Side-chain changes in a nanobody directed at a bacterial UPF0235 protein

A phenylalanine, set between an alanine and a valine on a β-strand, marks the binding site examined on the bacterial UPF0235 protein DDG59_06610. Other strands, loops and a helix complete the surface. All structures and effects on binding described here are computer predictions, not laboratory measurements.

Target sequence: MTMRTERKFHDSSGGTAFVVRVVPKSARNEVAELMSDGTVRIHLTAPPVEGKANRQLIEFLADLFQVKASRVAILAGEKSKEKIISVEGLSPTAVEKILRDNIRDK

Starting nanobody (VHH) sequence: QVQLVESGGGLVQAGGSLRLSCAASGSISFIFGVGWYRQAPGKQREVVATSSIIEDPDYADSVKGRFTISRDNDKNTVDLQMNNLKPEDTADYYCRALKFVGAGMADIYWGQGTQVTVSS

This is the structural model for those sequences.
Amino acid sequence: MTMRTERKFHDSSGGTAFVVRVVPKSARNEVAELMSDGTVRIHLTAPPVEGKANRQLIEFLADLFQVKASRVAILAGEKSKEKIISVEGLSPTAVEKILRDNIRDK
Amino acid sequence: QVQLVESGGGLVQAGGSLRLSCAASGSISFIFGVGWYRQAPGKQREVVATSSIIEDPDYADSVKGRFTISRDNDKNTVDLQMNNLKPEDTADYYCRALKFVGAGMADIYWGQGTQVTVSS
């Protein structure tokens, strides 16, 4: 289907971005909270060693959103606990719903 | 509807300078994030420079010390100053910006691009 090449994103948008705060060395990988400022707190089992936590974060989010890992990226904050994440092919509404639906310890 | 329009591209000799500008129609917050990307023929789009609310501006290694991302308050644009240009900087340059849409989420917008050609 090449007649609509613009269909790989929204017609005028490339995906959804949001801020994540990573808490390493947790008991399990999980979406812990959507904070009042809109930041998504995510617990990861990986140690606070750069690279390991980032790789685990991308894989966790790709699985959560049911997309390939290549569609999840860290746009900023690779060396920080706070990161800007992008996911291709999902609307902001879909991303928010998936995150909220996966907060297990309400 | 938000549109991003890049300007300032063109043909320049190696060692020269260009200043690219990214202007938005409508309301876009450059506070959350903005970036300049480039795509040379036959290559994947790569990051050139980013500016965000969570860290100081960051640059690709190949452009550090030569390129500077900044805001122009008079024009209400996000600019990329490119100095000491090299033939390998030849590419289409794209602006990316984020629009807050609530609940901490942002849409990602891309401009149409501006061509930079650096001749040796």

Residues are numbered sequentially along each chain, without an antibody numbering scheme. Target residues are labelled as such, and all others belong to the nanobody. At the start, CDR3 lies along target G14 to F18 and reaches the helix bearing target P92, V95 and E96, while CDR2 covers target A76, K83 and I84. Each design is built on and compared with the template, the best sequence so far.

F32L, in CDR1, outperforms the starting template in silico. The phenylalanine rests on target V19, whereas the leucine lies against target I84, and M105 adds contact with target P92. The smaller, flexible side chain may fit these aliphatic strand residues more easily than a rigid ring. L32 is carried forward.

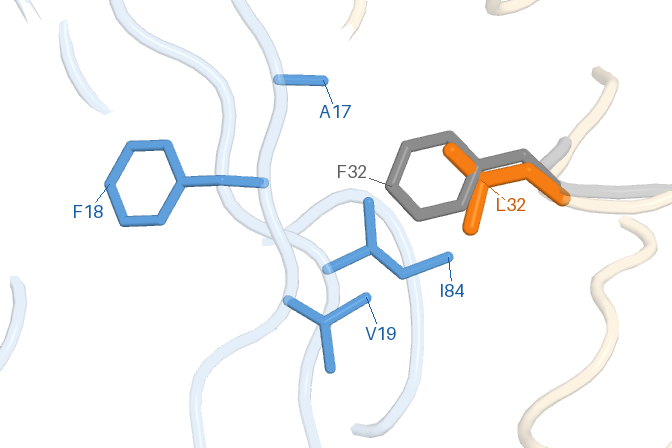
F32L near target A17, F18, V19 and I84, with the old side chain gray, the new one orange and target residues blue. Throughout, dashed lines are the polar contacts of just the one model drawn; the discussion ignores those that don't recur across predictions.

S52V with I54V, both in CDR2, gives a large predicted loss. In the template, S52 grazes target A76 and I84, and I54 packs against those residues and target K83. The variant has no reliable placement. Shortening I54 may weaken this hydrophobic contact, or valine may crowd position 52.

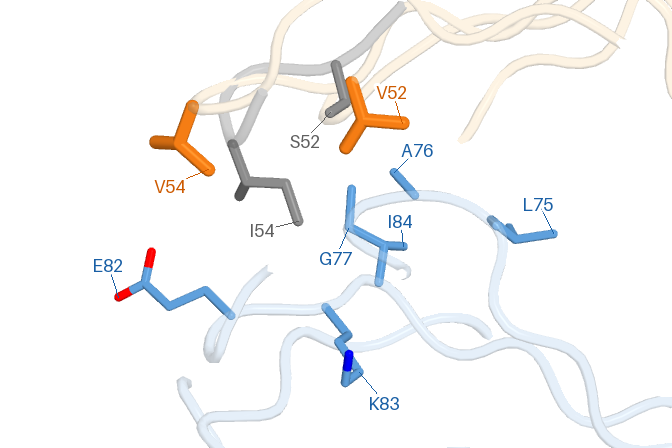
S52V and I54V, overlaid on the template pose, near target A76, K83 and I84.

G104V with I108V, in CDR3, underperforms heavily in silico. G104 skims target A17 to V19 and G38, while I108 lies on target G15 to A17. The model cannot dock the variant with confidence. A branched residue may be hard to accommodate where glycine runs so close to the strand, although the shorter side chain at 108 could also contribute.

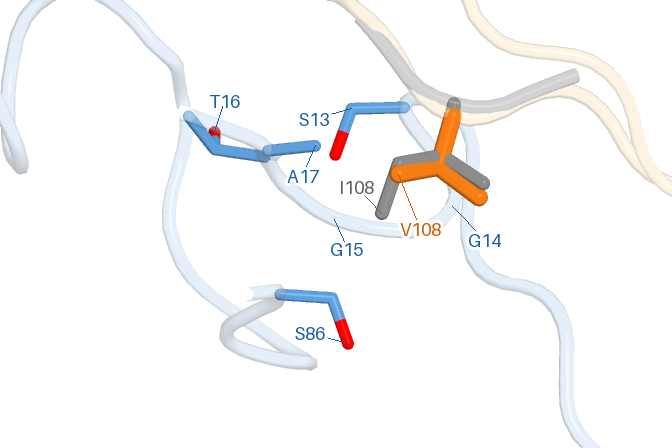
I108V beside target G15, T16 and A17.

A large predicted loss follows M105N. The methionine sits among target T16, F18, P92, V95, E96 and L99, where strand meets helix, and no dependable pose remains without it. Asparagine is shorter and polar, so it probably cannot fill this mostly hydrophobic space.

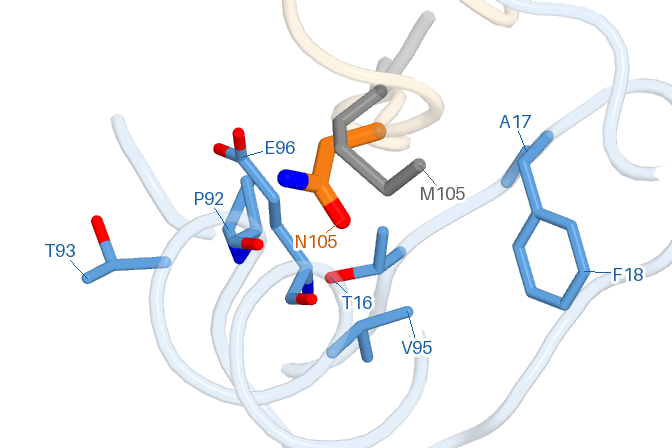
M105N, overlaid on the template pose, near target F18, P92, V95 and E96.

L32Y with I108F falls far below the template in silico. Aromatic rings replace the aliphatic side chains that touch target I84 and target G15 to A17, respectively, and the binding arrangement becomes uncertain. Either ring may be too bulky for its place.

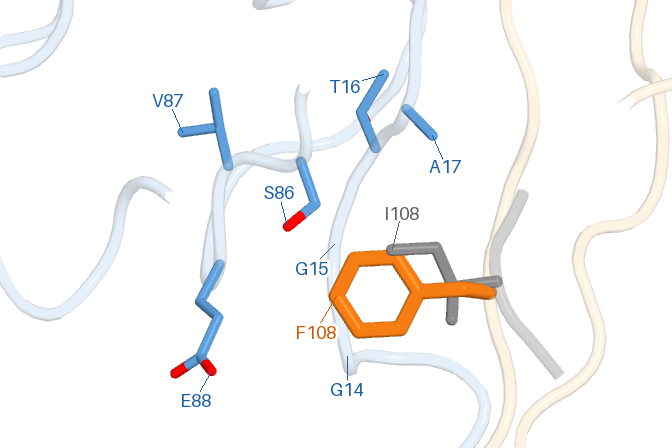
I108F near target G15, T16, A17 and S86.

S52G with Y109M also produces a large predicted loss. S52 only brushes the target, Y109 of CDR3 has no stable contact, and the variant finds no convincing pose. The contacts do not explain this, though either residue might support the shape of its loop.

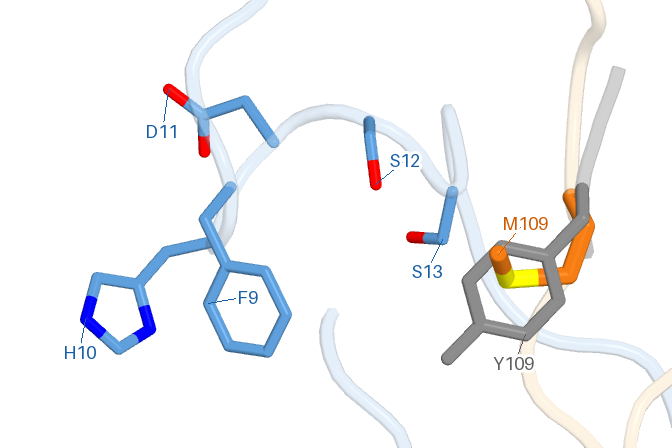
Y109M near the target loop from F9 to S13.

G102S with A103I, in CDR3, yields a predicted gain. S102 lightly touches target E96, which the glycine did not, and position 103 trades packing on target E96 for light contact with target S36, D37 and G38. L32 gains target A17, and framework residues R45 and Y94 meet target F9, while M105 loses target T16 and P92. The benefit may come from a reseating of the nanobody, and neither change can be credited alone. Both enter the template.

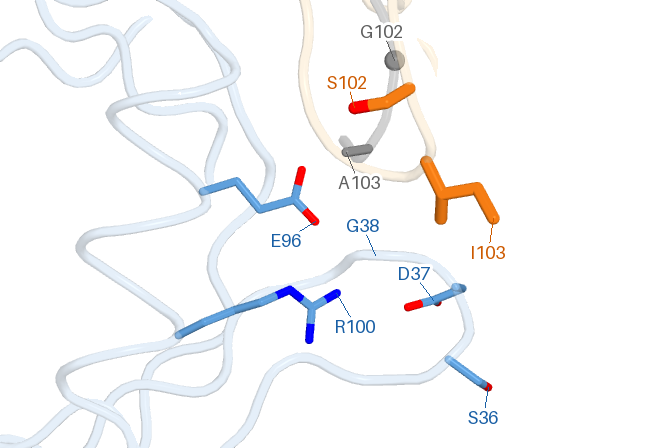
G102S and A103I near target S36, D37, G38 and E96.

L32F with S102A underperforms the new template by a wide margin in silico. The nanobody adopts a different pose, in which F32 adds target H10 and L75 to the leucine's partners, target A17 and I84. A102 makes a backbone hydrogen bond with target D37 in place of the serine's touch on target E96. Additional contacts thus need not mean a better fit, and the result is consistent with the earlier preference for leucine at 32.

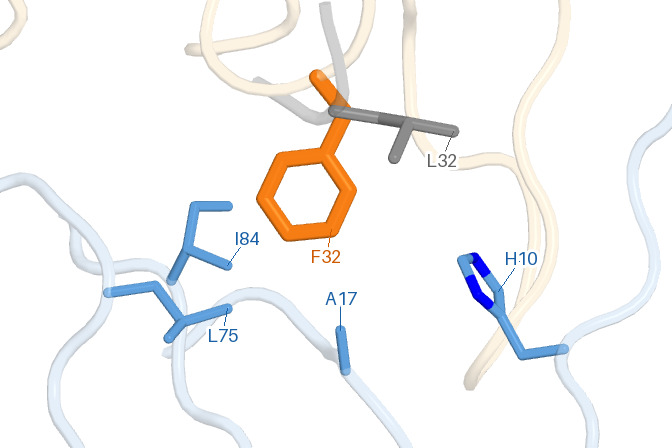
L32F near target H10, A17, L75 and I84, with the old binder overlaid on the new pose.

I103P with I108V gives a predicted loss. P103 still grazes target D37 and G38. V108 keeps the backbone bond to target G15 and adds one to target G14, but lacks the isoleucine's contact with target S86. G104 bonds to the target V19 backbone and M105 regains target T16 and P92, yet L32 loses target A17 and I84, and R45 loses target F9. Closer CDR3 pairing apparently does not compensate for the packing lost elsewhere.

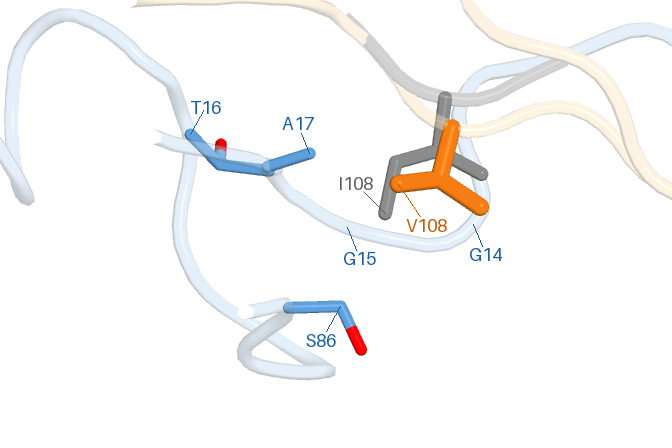
I108V near target G14 to A17 and S86.

R96K, at the base of CDR3, causes a large predicted loss despite conserving the charge. Both side chains pack against target L75, and Y109 gains contact with target S12, so the contacts offer no explanation. Arginine's flat guanidinium group may provide packing or loop support that lysine cannot.

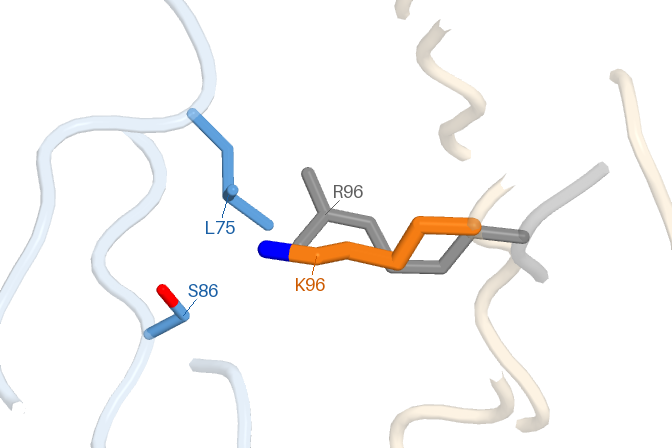
R96K near target L75 and S86.

R96V with M105Y underperforms in silico. V96 no longer reaches target L75, although framework Y37 now packs there and hydrogen bonds to its backbone. Y105 retains the methionine's contacts with target F18, V95 and E96 and adds target T16 and L99, suggesting room for a ring. D61 forms a salt bridge with target K79, but E55 loses target A76 and D107 loses target P92. The cost cannot be assigned to either change.

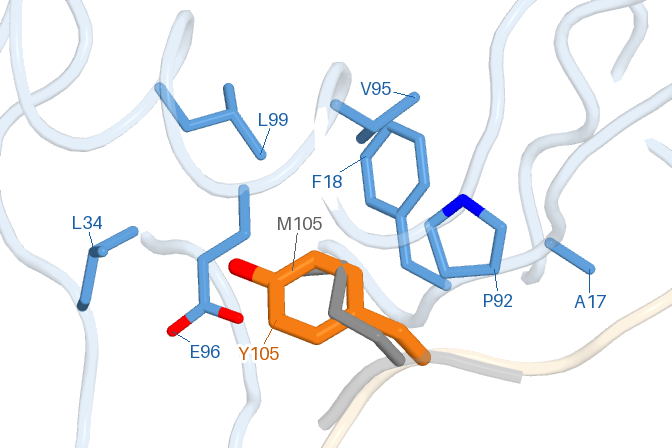
M105Y among target F18, P92, V95, E96 and L99.

For L98I with I108P, the predicted loss is large. In the template, L98 of CDR3 bridges target A17 and L75, and I108 forms a backbone hydrogen bond with target G15. No trustworthy pose emerges for the variant. Proline lacks an amide hydrogen and may disrupt the backbone pairing, while isoleucine's branching may fit poorly at 98.

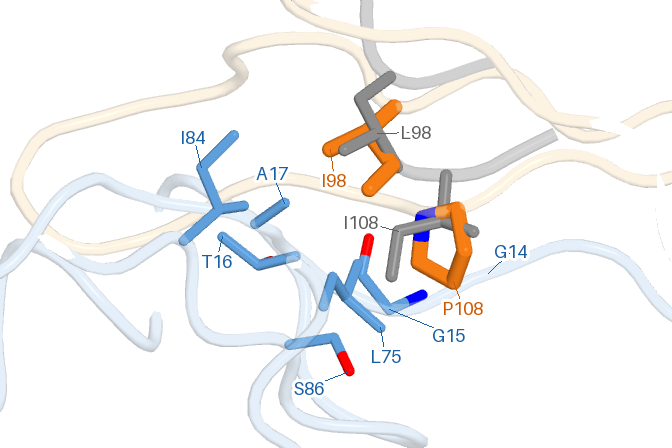
L98I and I108P, overlaid on the template pose, near target G15, A17, L75 and I84.

E55D with I108L strongly underperforms in silico. E55 of CDR2 normally lies on target A76 and hydrogen bonds to the target G77 backbone, but this variant cannot be placed reliably. Aspartate may be too short for that bond, and leucine may not reproduce isoleucine's fit over target G15 to A17.

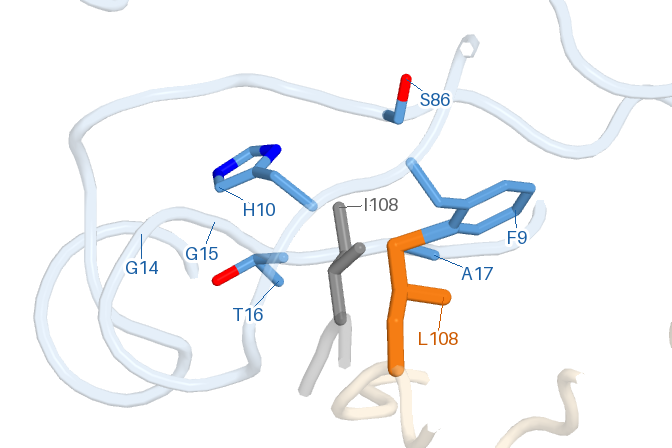
I108L near target G15, T16, A17 and S86.

E55W with I103L likewise brings a large predicted loss, leaving the pose unresolved. Tryptophan removes the carboxylate and adds bulk beside target A76 and G77. That seems the likelier cause, since I103 only skims target S36 to G38, but the pair does not separate the effects.

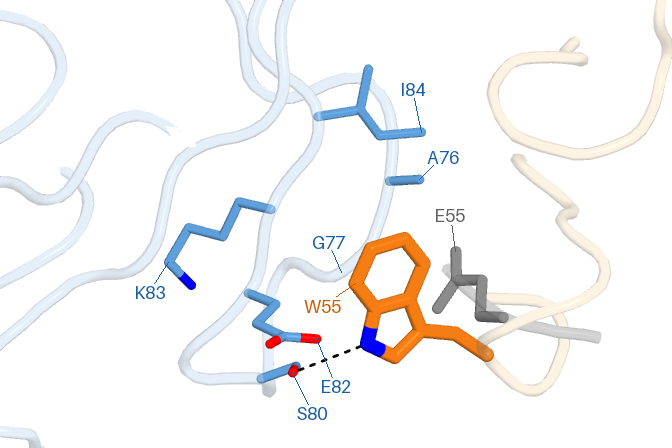
E55W near target A76, G77, E82 and K83.

L98Y with Y109K performs far worse than the template in silico. Y98 keeps the leucine's contacts with target A17 and L75, while K109 gives up a faint contact with target S13. The pose shifts, bringing Y37 onto target F9 and letting S102 hydrogen bond to target E96. Meanwhile L32, I54 and Y94 lose target A17, A76 and F9, respectively. The larger ring at 98 may displace its neighbours.

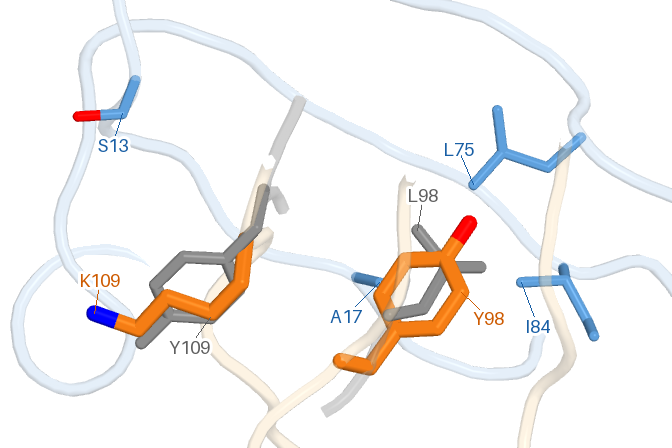
L98Y and Y109K near target S13, A17, L75 and I84.

G33L with D107R outperforms the template in silico. G33 of CDR1 has no steady contact, whereas L33 packs against target L75 and I84, and L32 gains target F18. R107 of CDR3 rests on target P92, as the aspartate does. Filling space over the hydrophobic strands is a plausible source of the gain, but the charge reversal may also contribute. Both changes are retained.

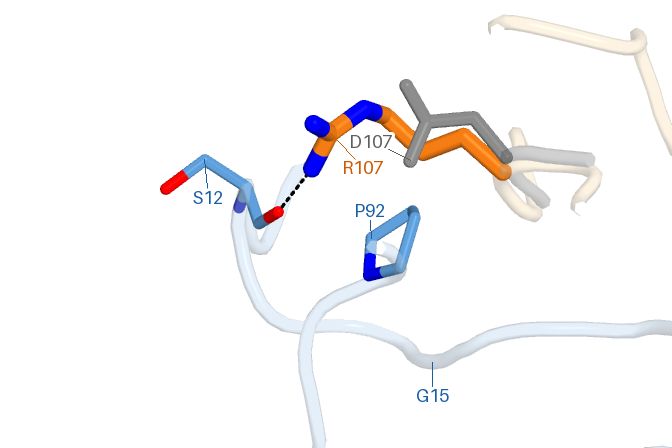
D107R near target S12, G15 and P92.

D56S, in CDR2, leaves predicted binding essentially unchanged. Neither side chain contacts the target consistently, which fits a position outside the interface. The template keeps D56.

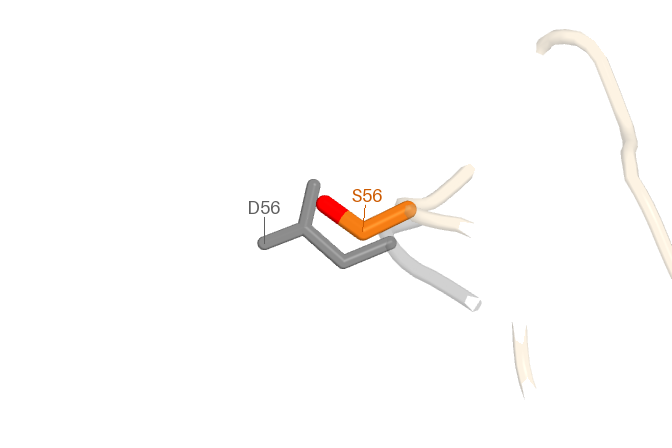
D56S, with no target residue close enough to be drawn.

The best design combines F32L, G33L, G102S, A103I and D107R. It far outperforms the starting nanobody in silico, and its interface is modelled with confidence.

Final sequence: QVQLVESGGGLVQAGGSLRLSCAASGSISFILLVGWYRQAPGKQREVVATSSIIEDPDYADSVKGRFTISRDNDKNTVDLQMNNLKPEDTADYYCRALKFVSIGMARIYWGQGTQVTVSS

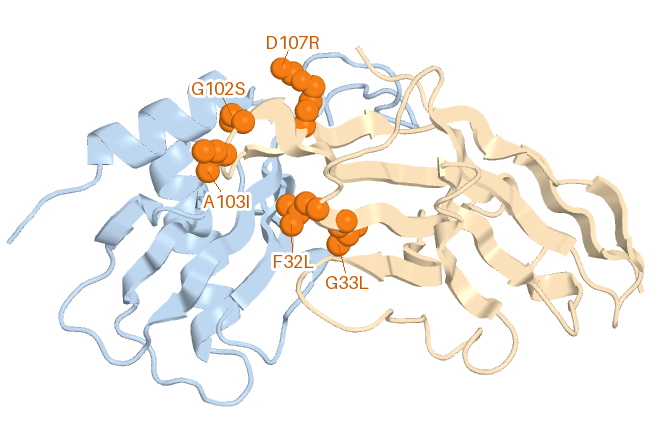
The final complex, with the target pale blue, the nanobody pale orange and the side chains that differ from the start shown as orange spheres.

The predictions favor aliphatic side chains over the target's hydrophobic strands, with L32, L33, I54 and L98 together covering target A17, F18, V19, L75, A76 and I84. They favor a long hydrophobic residue at 105, between target F18 and the helix, and arginine at 96, against target L75. Backbone hydrogen bonds from A106 and I108 to target A17 and G15 hold CDR3 in place, and E55 bonds to the target G77 backbone. At the margins, V101 and R107 cover target P92, S102 and I103 are favored as a pair, and framework R45, Y94 and W110 gather around target F9.

The clearest changes to avoid, on these predictions, are asparagine at 105 and lysine at 96, with phenylalanine at 32 also disfavored. Every replacement of S52, I54, E55, L98, G104, I108 or Y109 underperforms in silico, but always alongside a second change, so the case for keeping each of them is less certain.